# Editing a nanobody against a Rhodospirillales aldolase

## The starting interface

The target was an aldolase from Rhodospirillales, possibly a single domain of it.

Target sequence: MAADKTKSHTHEREHAHREEADFKRLARRNKLFGLWAAKELGYDGEAADAYARDVIYSDLDEPGEDDMFRKVTADFERHGKKVSRDTLMQKLAESMHKAEAEK

Starting nanobody: QVQLVESGGGVVQTGDSLMLSCTVSGHTRDIQIVGWFRQTPRKQREFVAAILWNSGATIYGNSVKGRFTVSRDNAKNMVYLRMNSLKPEDTAVYFCAVSLMGGSSASSPENYDYWGQGTQVTVSS

All structures and binding effects here were computed, not measured. Numbering is sequential along each chain rather than by an antibody scheme, and edits always refer to the binder.

The nanobody sat on a target loop, G42 to D44, and nearby helices. In CDR1, Q32 packed on target Y43. CDR2 residues L52, S55, A57 and I59 covered a patch including target Y43, A47, A50 and Y51, while N54 contacted target R78, near the like-charged framework residue R72. CDR3 hydrogen-bonded to target G42 and E46. This design was the first lead.

## The loops around target Y43 and E46

Round 1 changed L to Y at position 52, G to I at 103 and S to Y at 104. For this binder, the edits were predicted to hinder binding. No reliable pose emerged. L52 had packed on target Y43, A47 and Y51, and G103 had shared a backbone hydrogen bond with target G42, so larger residues may have crowded either site.

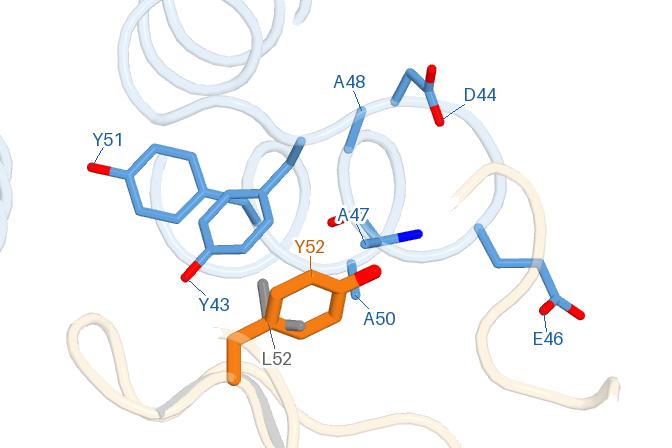
L to Y at 52, overlaid on the earlier pose near target Y43, A47 and Y51, with the old side chain gray, the new orange and target residues blue. Each close-up shows one of several predicted models, with close polar atoms joined by dashes; the text goes by what most predictions agree on, which may be fewer bonds.

Round 2 changed Q to H at position 32, M to K at 101 and A to P at 106. The modelled interface bound about as well as before, and the lead stayed. H32 added a backbone hydrogen bond to target Y43, while position 101 still lacked steady contact. P106 packed on target E46 and A47, but proline has no backbone NH, and hydrogen bonds to E46 were lost there and at its neighbours. Gains and losses may have cancelled.

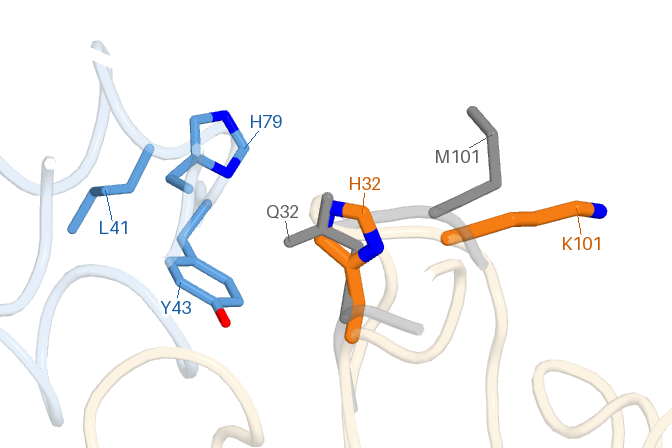
Q to H at 32 and M to K at 101, with target L41, Y43 and H79.

Round 3 changed L to Y at position 52, T to V at 58, I to L at 59 and S to N at 107. The set appeared detrimental to predicted binding. Its placement was uncertain. Besides enlarging 52 again, it altered the residue packing on target E46 and A50 and replaced a serine hydrogen-bonded to E46.

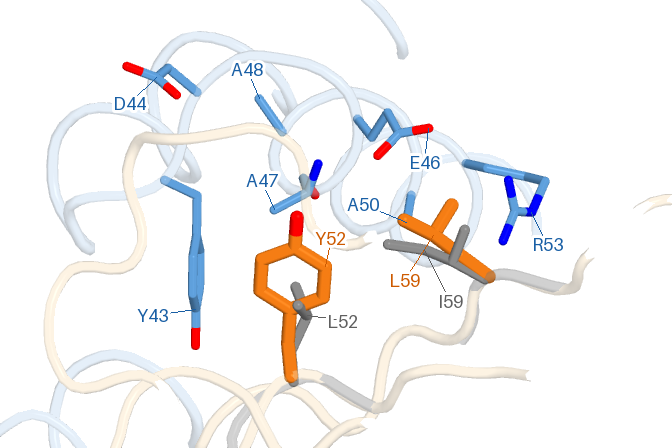
L to Y at 52 and I to L at 59, overlaid near target Y43, E46 and A50.

Round 4 changed L to F at position 52, W to G at 53, N to H at 54 and G to D at 103. These edits were expected to hinder binding, and gave no dependable pose. N54 had bonded to target R78 through its backbone. Possible causes included another ring at 52 and a negative charge near target D44.

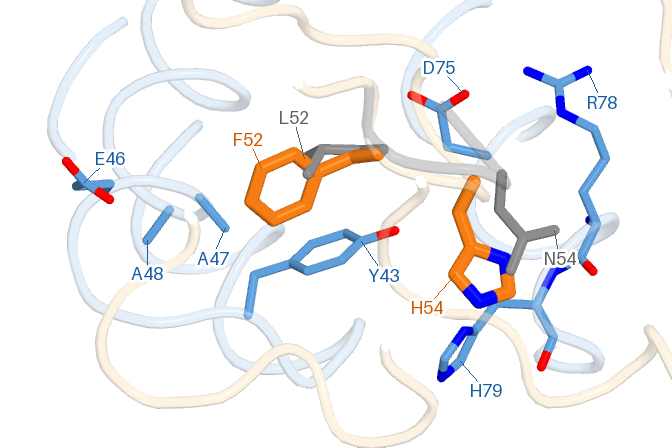
L to F at 52 and N to H at 54, overlaid near target Y43 and R78.

Round 5 changed T to I at position 58, G to S at 102 and S to D at 105. The variant was predicted to bind worse and could not be placed reliably. T58 and G102 had only grazed the target, but S105 had hydrogen-bonded to target E46, which would probably repel aspartate.

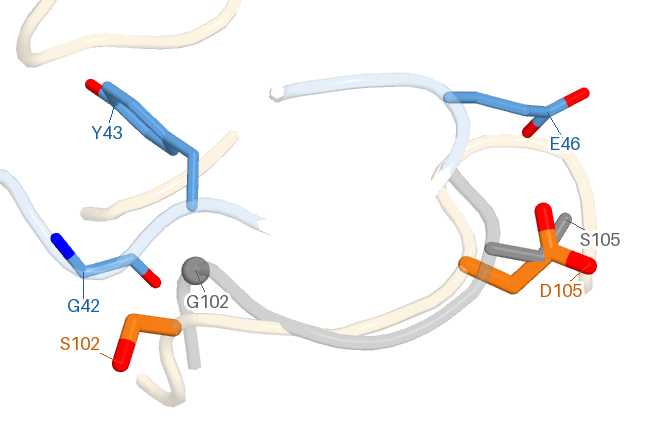
G to S at 102 and S to D at 105, overlaid near target G42, Y43 and E46.

## CDR1 and CDR2 beside the target's tyrosines

Round 6 changed Q to H at position 32, S to P at 55 and A to P at 106. The combination appeared strongly beneficial to predicted binding and became the current lead. Where S55 had packed only on target Y51, P55 also reached Y43 and D75. H32 packed on target G42 and Y43 and bonded to Y43 through its backbone, and P106 lay against target E46 and A47. Some contacts with target D54 and E46 disappeared.

Comparison with round 2 pointed to P55, whose ring suits aromatic neighbours and may stiffen the loop. However, that round had also altered 101, so the effect was not isolated.

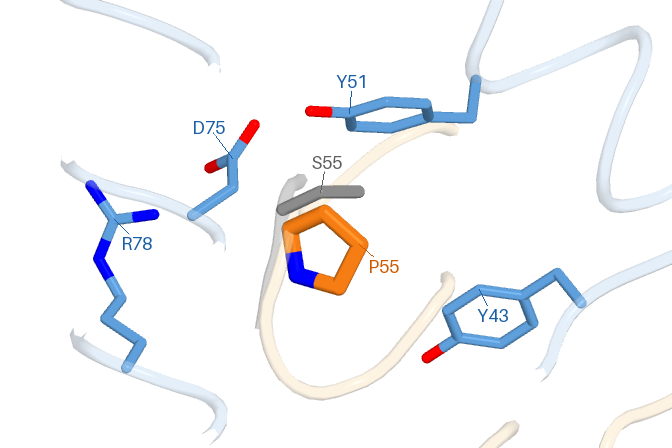
S to P at 55, with target Y43, Y51 and D75.

Round 7 changed I to V at position 33, L to F at 52 and S to L at 104. The edits were predicted to hinder binding greatly, leaving no credible pose. In the current lead, S104 nestled against target D44 and made backbone hydrogen bonds with D44 and E46, a polar setting that may not suit leucine. L52 was also enlarged again.

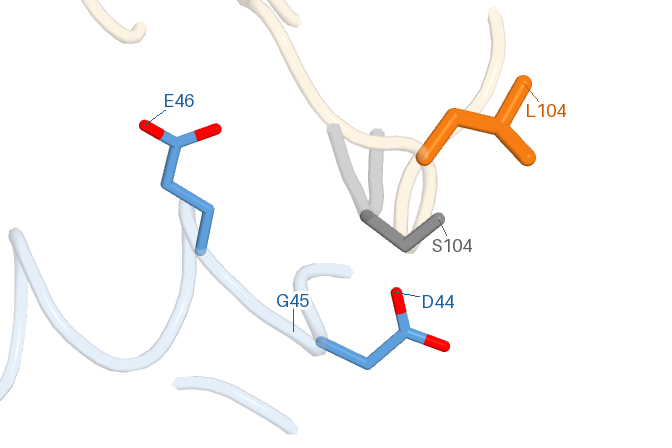
S to L at 104, overlaid near target D44, G45 and E46.

Round 8 changed H to Y at position 32, L to N at 52, N to H at 54 and S to G at 107. The variant was expected to bind far worse, and its position was unresolved. It replaced the histidine against target G42 and Y43, made a hydrophobic contact polar and removed the hydroxyl bonded to target E46.

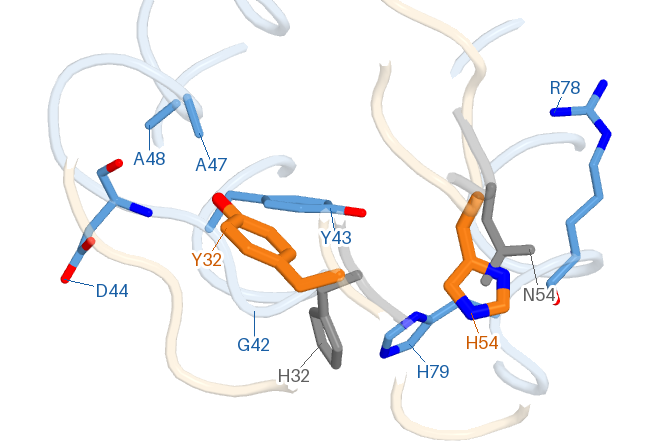
N to H at 54 and H to Y at 32, overlaid near target G42, Y43 and R78.

Round 9 changed H to A at position 32, T to A at 58, S to G at 104 and P to A at 106. The set appeared highly detrimental to predicted binding. No convincing pose remained. Trimming these residues plausibly sacrificed packing along target G42 to A47, although T58's backbone bond to target R53 did not directly require its side chain.

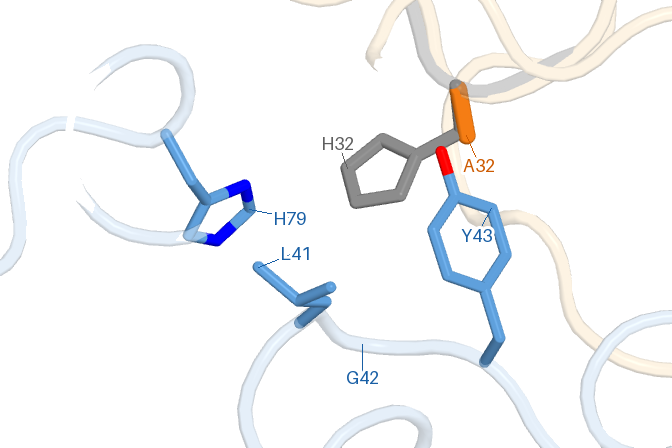
H to A at 32, overlaid near target G42 and Y43.

Round 10 changed H to Q at position 32, S to G at 104 and P to A at 106. These edits were computed to hinder binding severely, again without a settled pose. With the original residues back at 32 and 106 and glycine at 104, P55 was apparently insufficient to hold the interface.

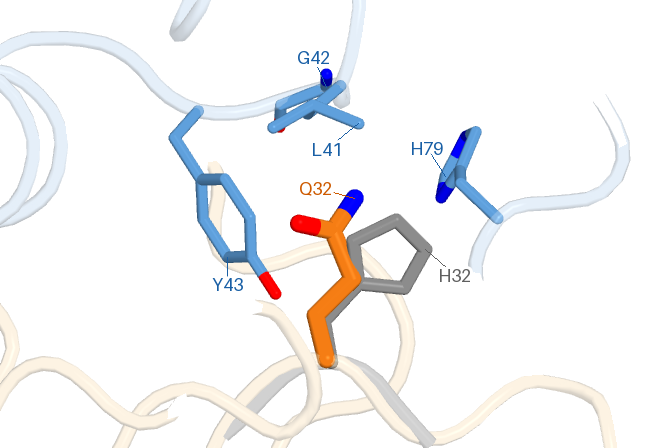
H to Q at 32, overlaid near target G42 and Y43.

## CDR2 near target R78 and the CDR3 edge

Round 11 changed N to G at position 54, S to I at 99, S to T at 107 and D to G at 113. The modelled interface bound better, and this variant became the current lead. N54 had by then only packed on target R78, whereas G54 made a backbone hydrogen bond to it, perhaps through glycine's greater freedom. T107 kept the bond to target E46. H32 gained one to the target G42 backbone, while P55 lost contact with target D75. Positions 99 and 113 had no steady contacts, and no edit could be credited individually.

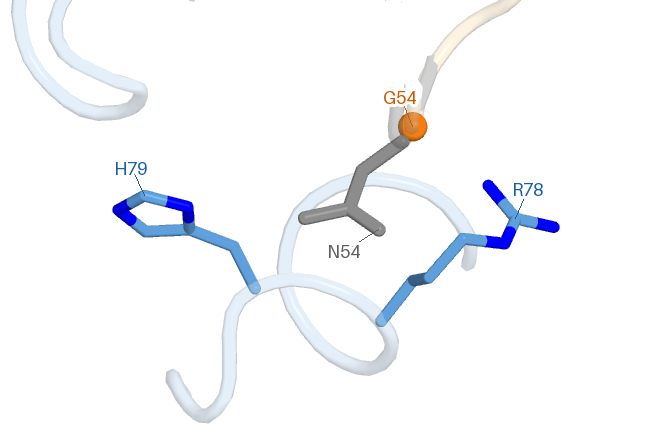
N to G at 54, with target R78 and H79.

Round 12 changed T to Y at position 58, G to D at 103, S to G at 104 and P to L at 106. The set appeared very detrimental to predicted binding and yielded no trustworthy pose. G103 and S104 now merely brushed the target, but D103 risked repulsion from target D44, and L106 replaced the rigid ring packed on target E46.

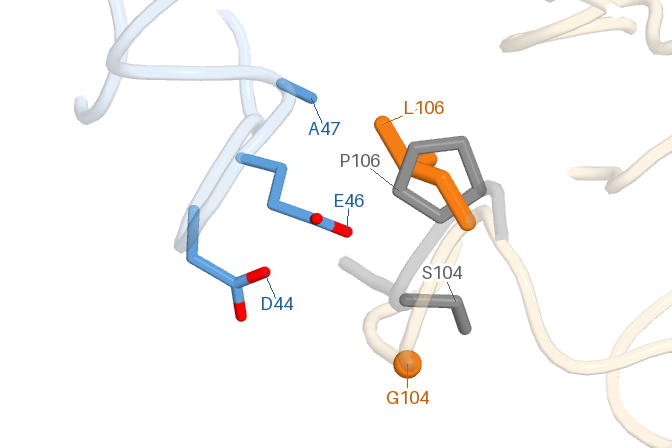
P to L at 106 and S to G at 104, overlaid near target D44 and E46.

Round 13 changed P to K at position 55, A to L at 57, G to L at 103 and S to V at 104. The edits were predicted to hinder binding substantially, with no clear docking position. P55 had fitted against target Y43 and Y51, and A57 against target A50. Longer side chains may not have fitted there.

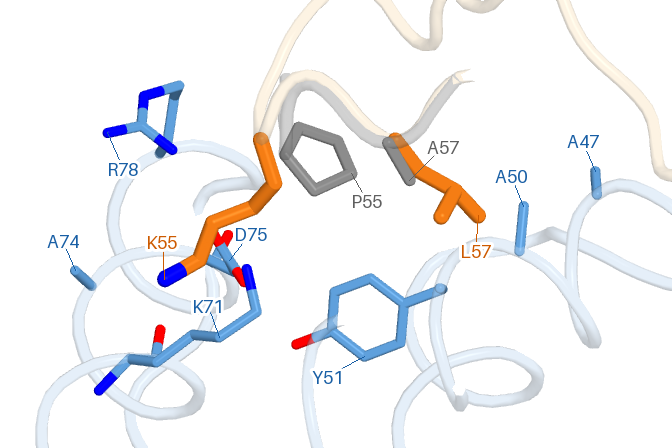
P to K at 55 and A to L at 57, overlaid near target A50 and Y51.

Round 14 changed G to L at position 54, G to E at 102 and G to N at 103. The variant was expected to bind much worse and lacked a reliable pose. Replacing these glycines may have restricted the backbone near target R78 and G42, while E102 added charge near an acidic surface.

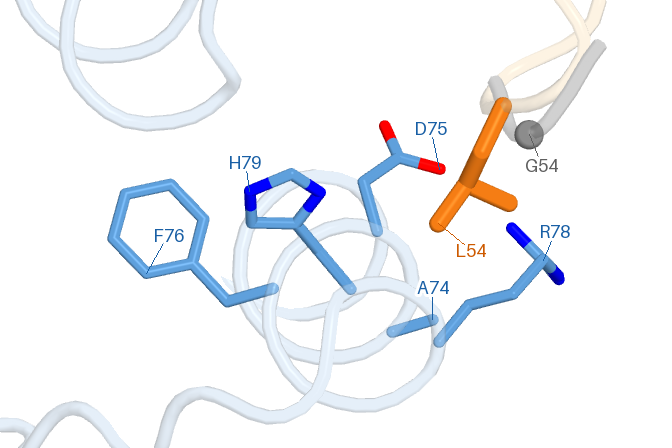
G to L at 54, overlaid near target D75, R78 and H79.

## Packing along target G42 to Y51

Round 15 changed P to V at position 55, I to V at 59, G to A at 102 and S to I at 104. The combination appeared strongly detrimental to predicted binding. V55 still packed on both target tyrosines and added D75, V59 moved from target A50 to E46, and A102 packed on target G42. However, I104 made no steady contact, H32 lost its backbone bond to target Y43, and T107 lost its bond to target E46. The added packing seemingly did not compensate.

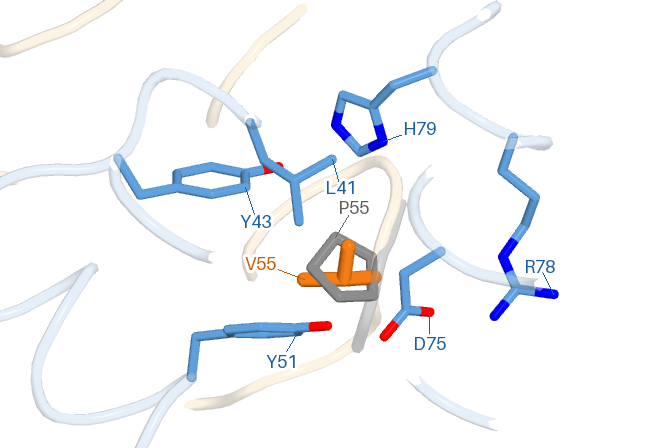
P to V at 55, with target Y43, Y51 and D75.

Round 16 changed H to M at position 32, T to A at 58 and M to E at 101. These edits were predicted to hinder binding greatly. The nanobody adopted a different pose, with M32 on target I56, A58 grazing target F23 and E101 making no steady contact. Losing histidine's interactions with target G42 and Y43 may have contributed.

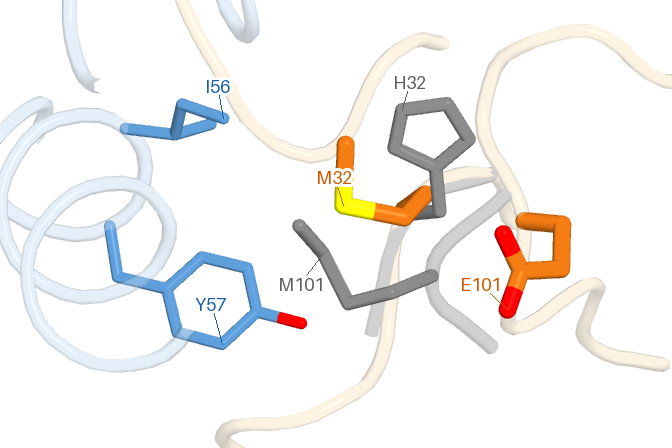
H to M at 32 and M to E at 101, with the old binder overlaid on the new pose and target I56 and Y57 drawn.

Round 17 changed L to N at position 52, I to W at 59 and G to D at 103. The variant was computed to bind far worse, and no firm pose was found. It put a polar group where leucine had met target Y43 and A47, a bulky ring at the target A50 contact, and an acid near target D44.

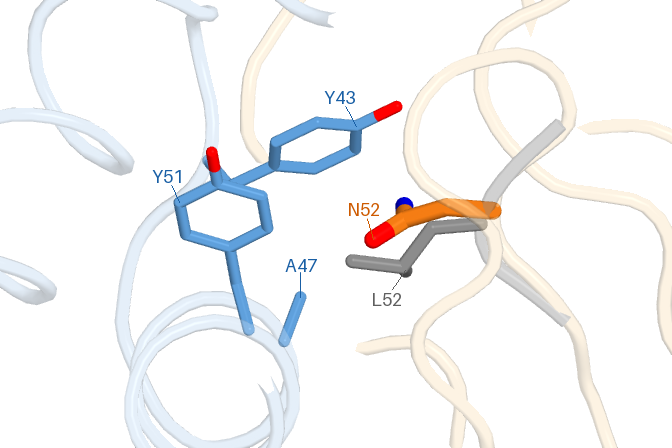
L to N at 52, overlaid near target Y43, A47 and Y51.

## What the target favored

The best design came from round 11 and retained the round 6 edits. It was predicted to bind far better than the start, with moderate confidence in its interface.

Final nanobody: QVQLVESGGGVVQTGDSLMLSCTVSGHTRDIHIVGWFRQTPRKQREFVAAILWGPGATIYGNSVKGRFTVSRDNAKNMVYLRMNSLKPEDTAVYFCAVILMGGSSPTSPENYGYWGQGTQVTVSS

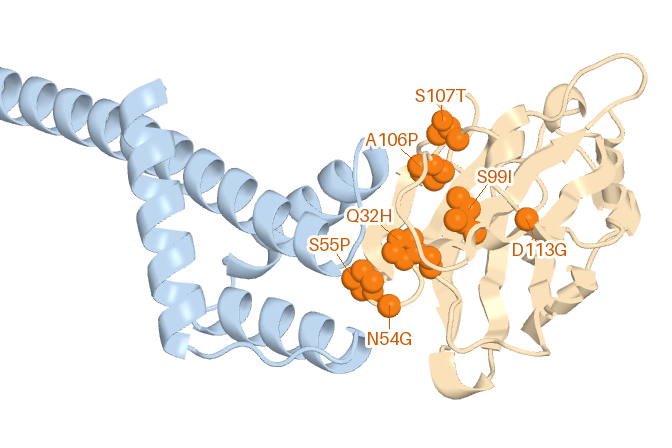
The final complex, with the target pale blue, the binder pale orange and side chains differing from the start as orange spheres.

The predictions favored surrounding target Y43 with H32, I33, L52 and P55, with the histidine also hydrogen-bonding to the target loop and the proline reaching target Y51. A57 and I59 supplied hydrophobic packing on target A50, while the G54 and T58 backbones bonded to target R78 and R53. At target E46, the preferred arrangement was small hydroxyl side chains at 105 and 107 flanking P106.

Because edits came in groups, individual preferences remain inferences. The predictions argued against aromatic or polar replacements for L52, larger residues in place of G102, G103 and S104, acids near target D44 and E46, and giving up H32 or either introduced proline.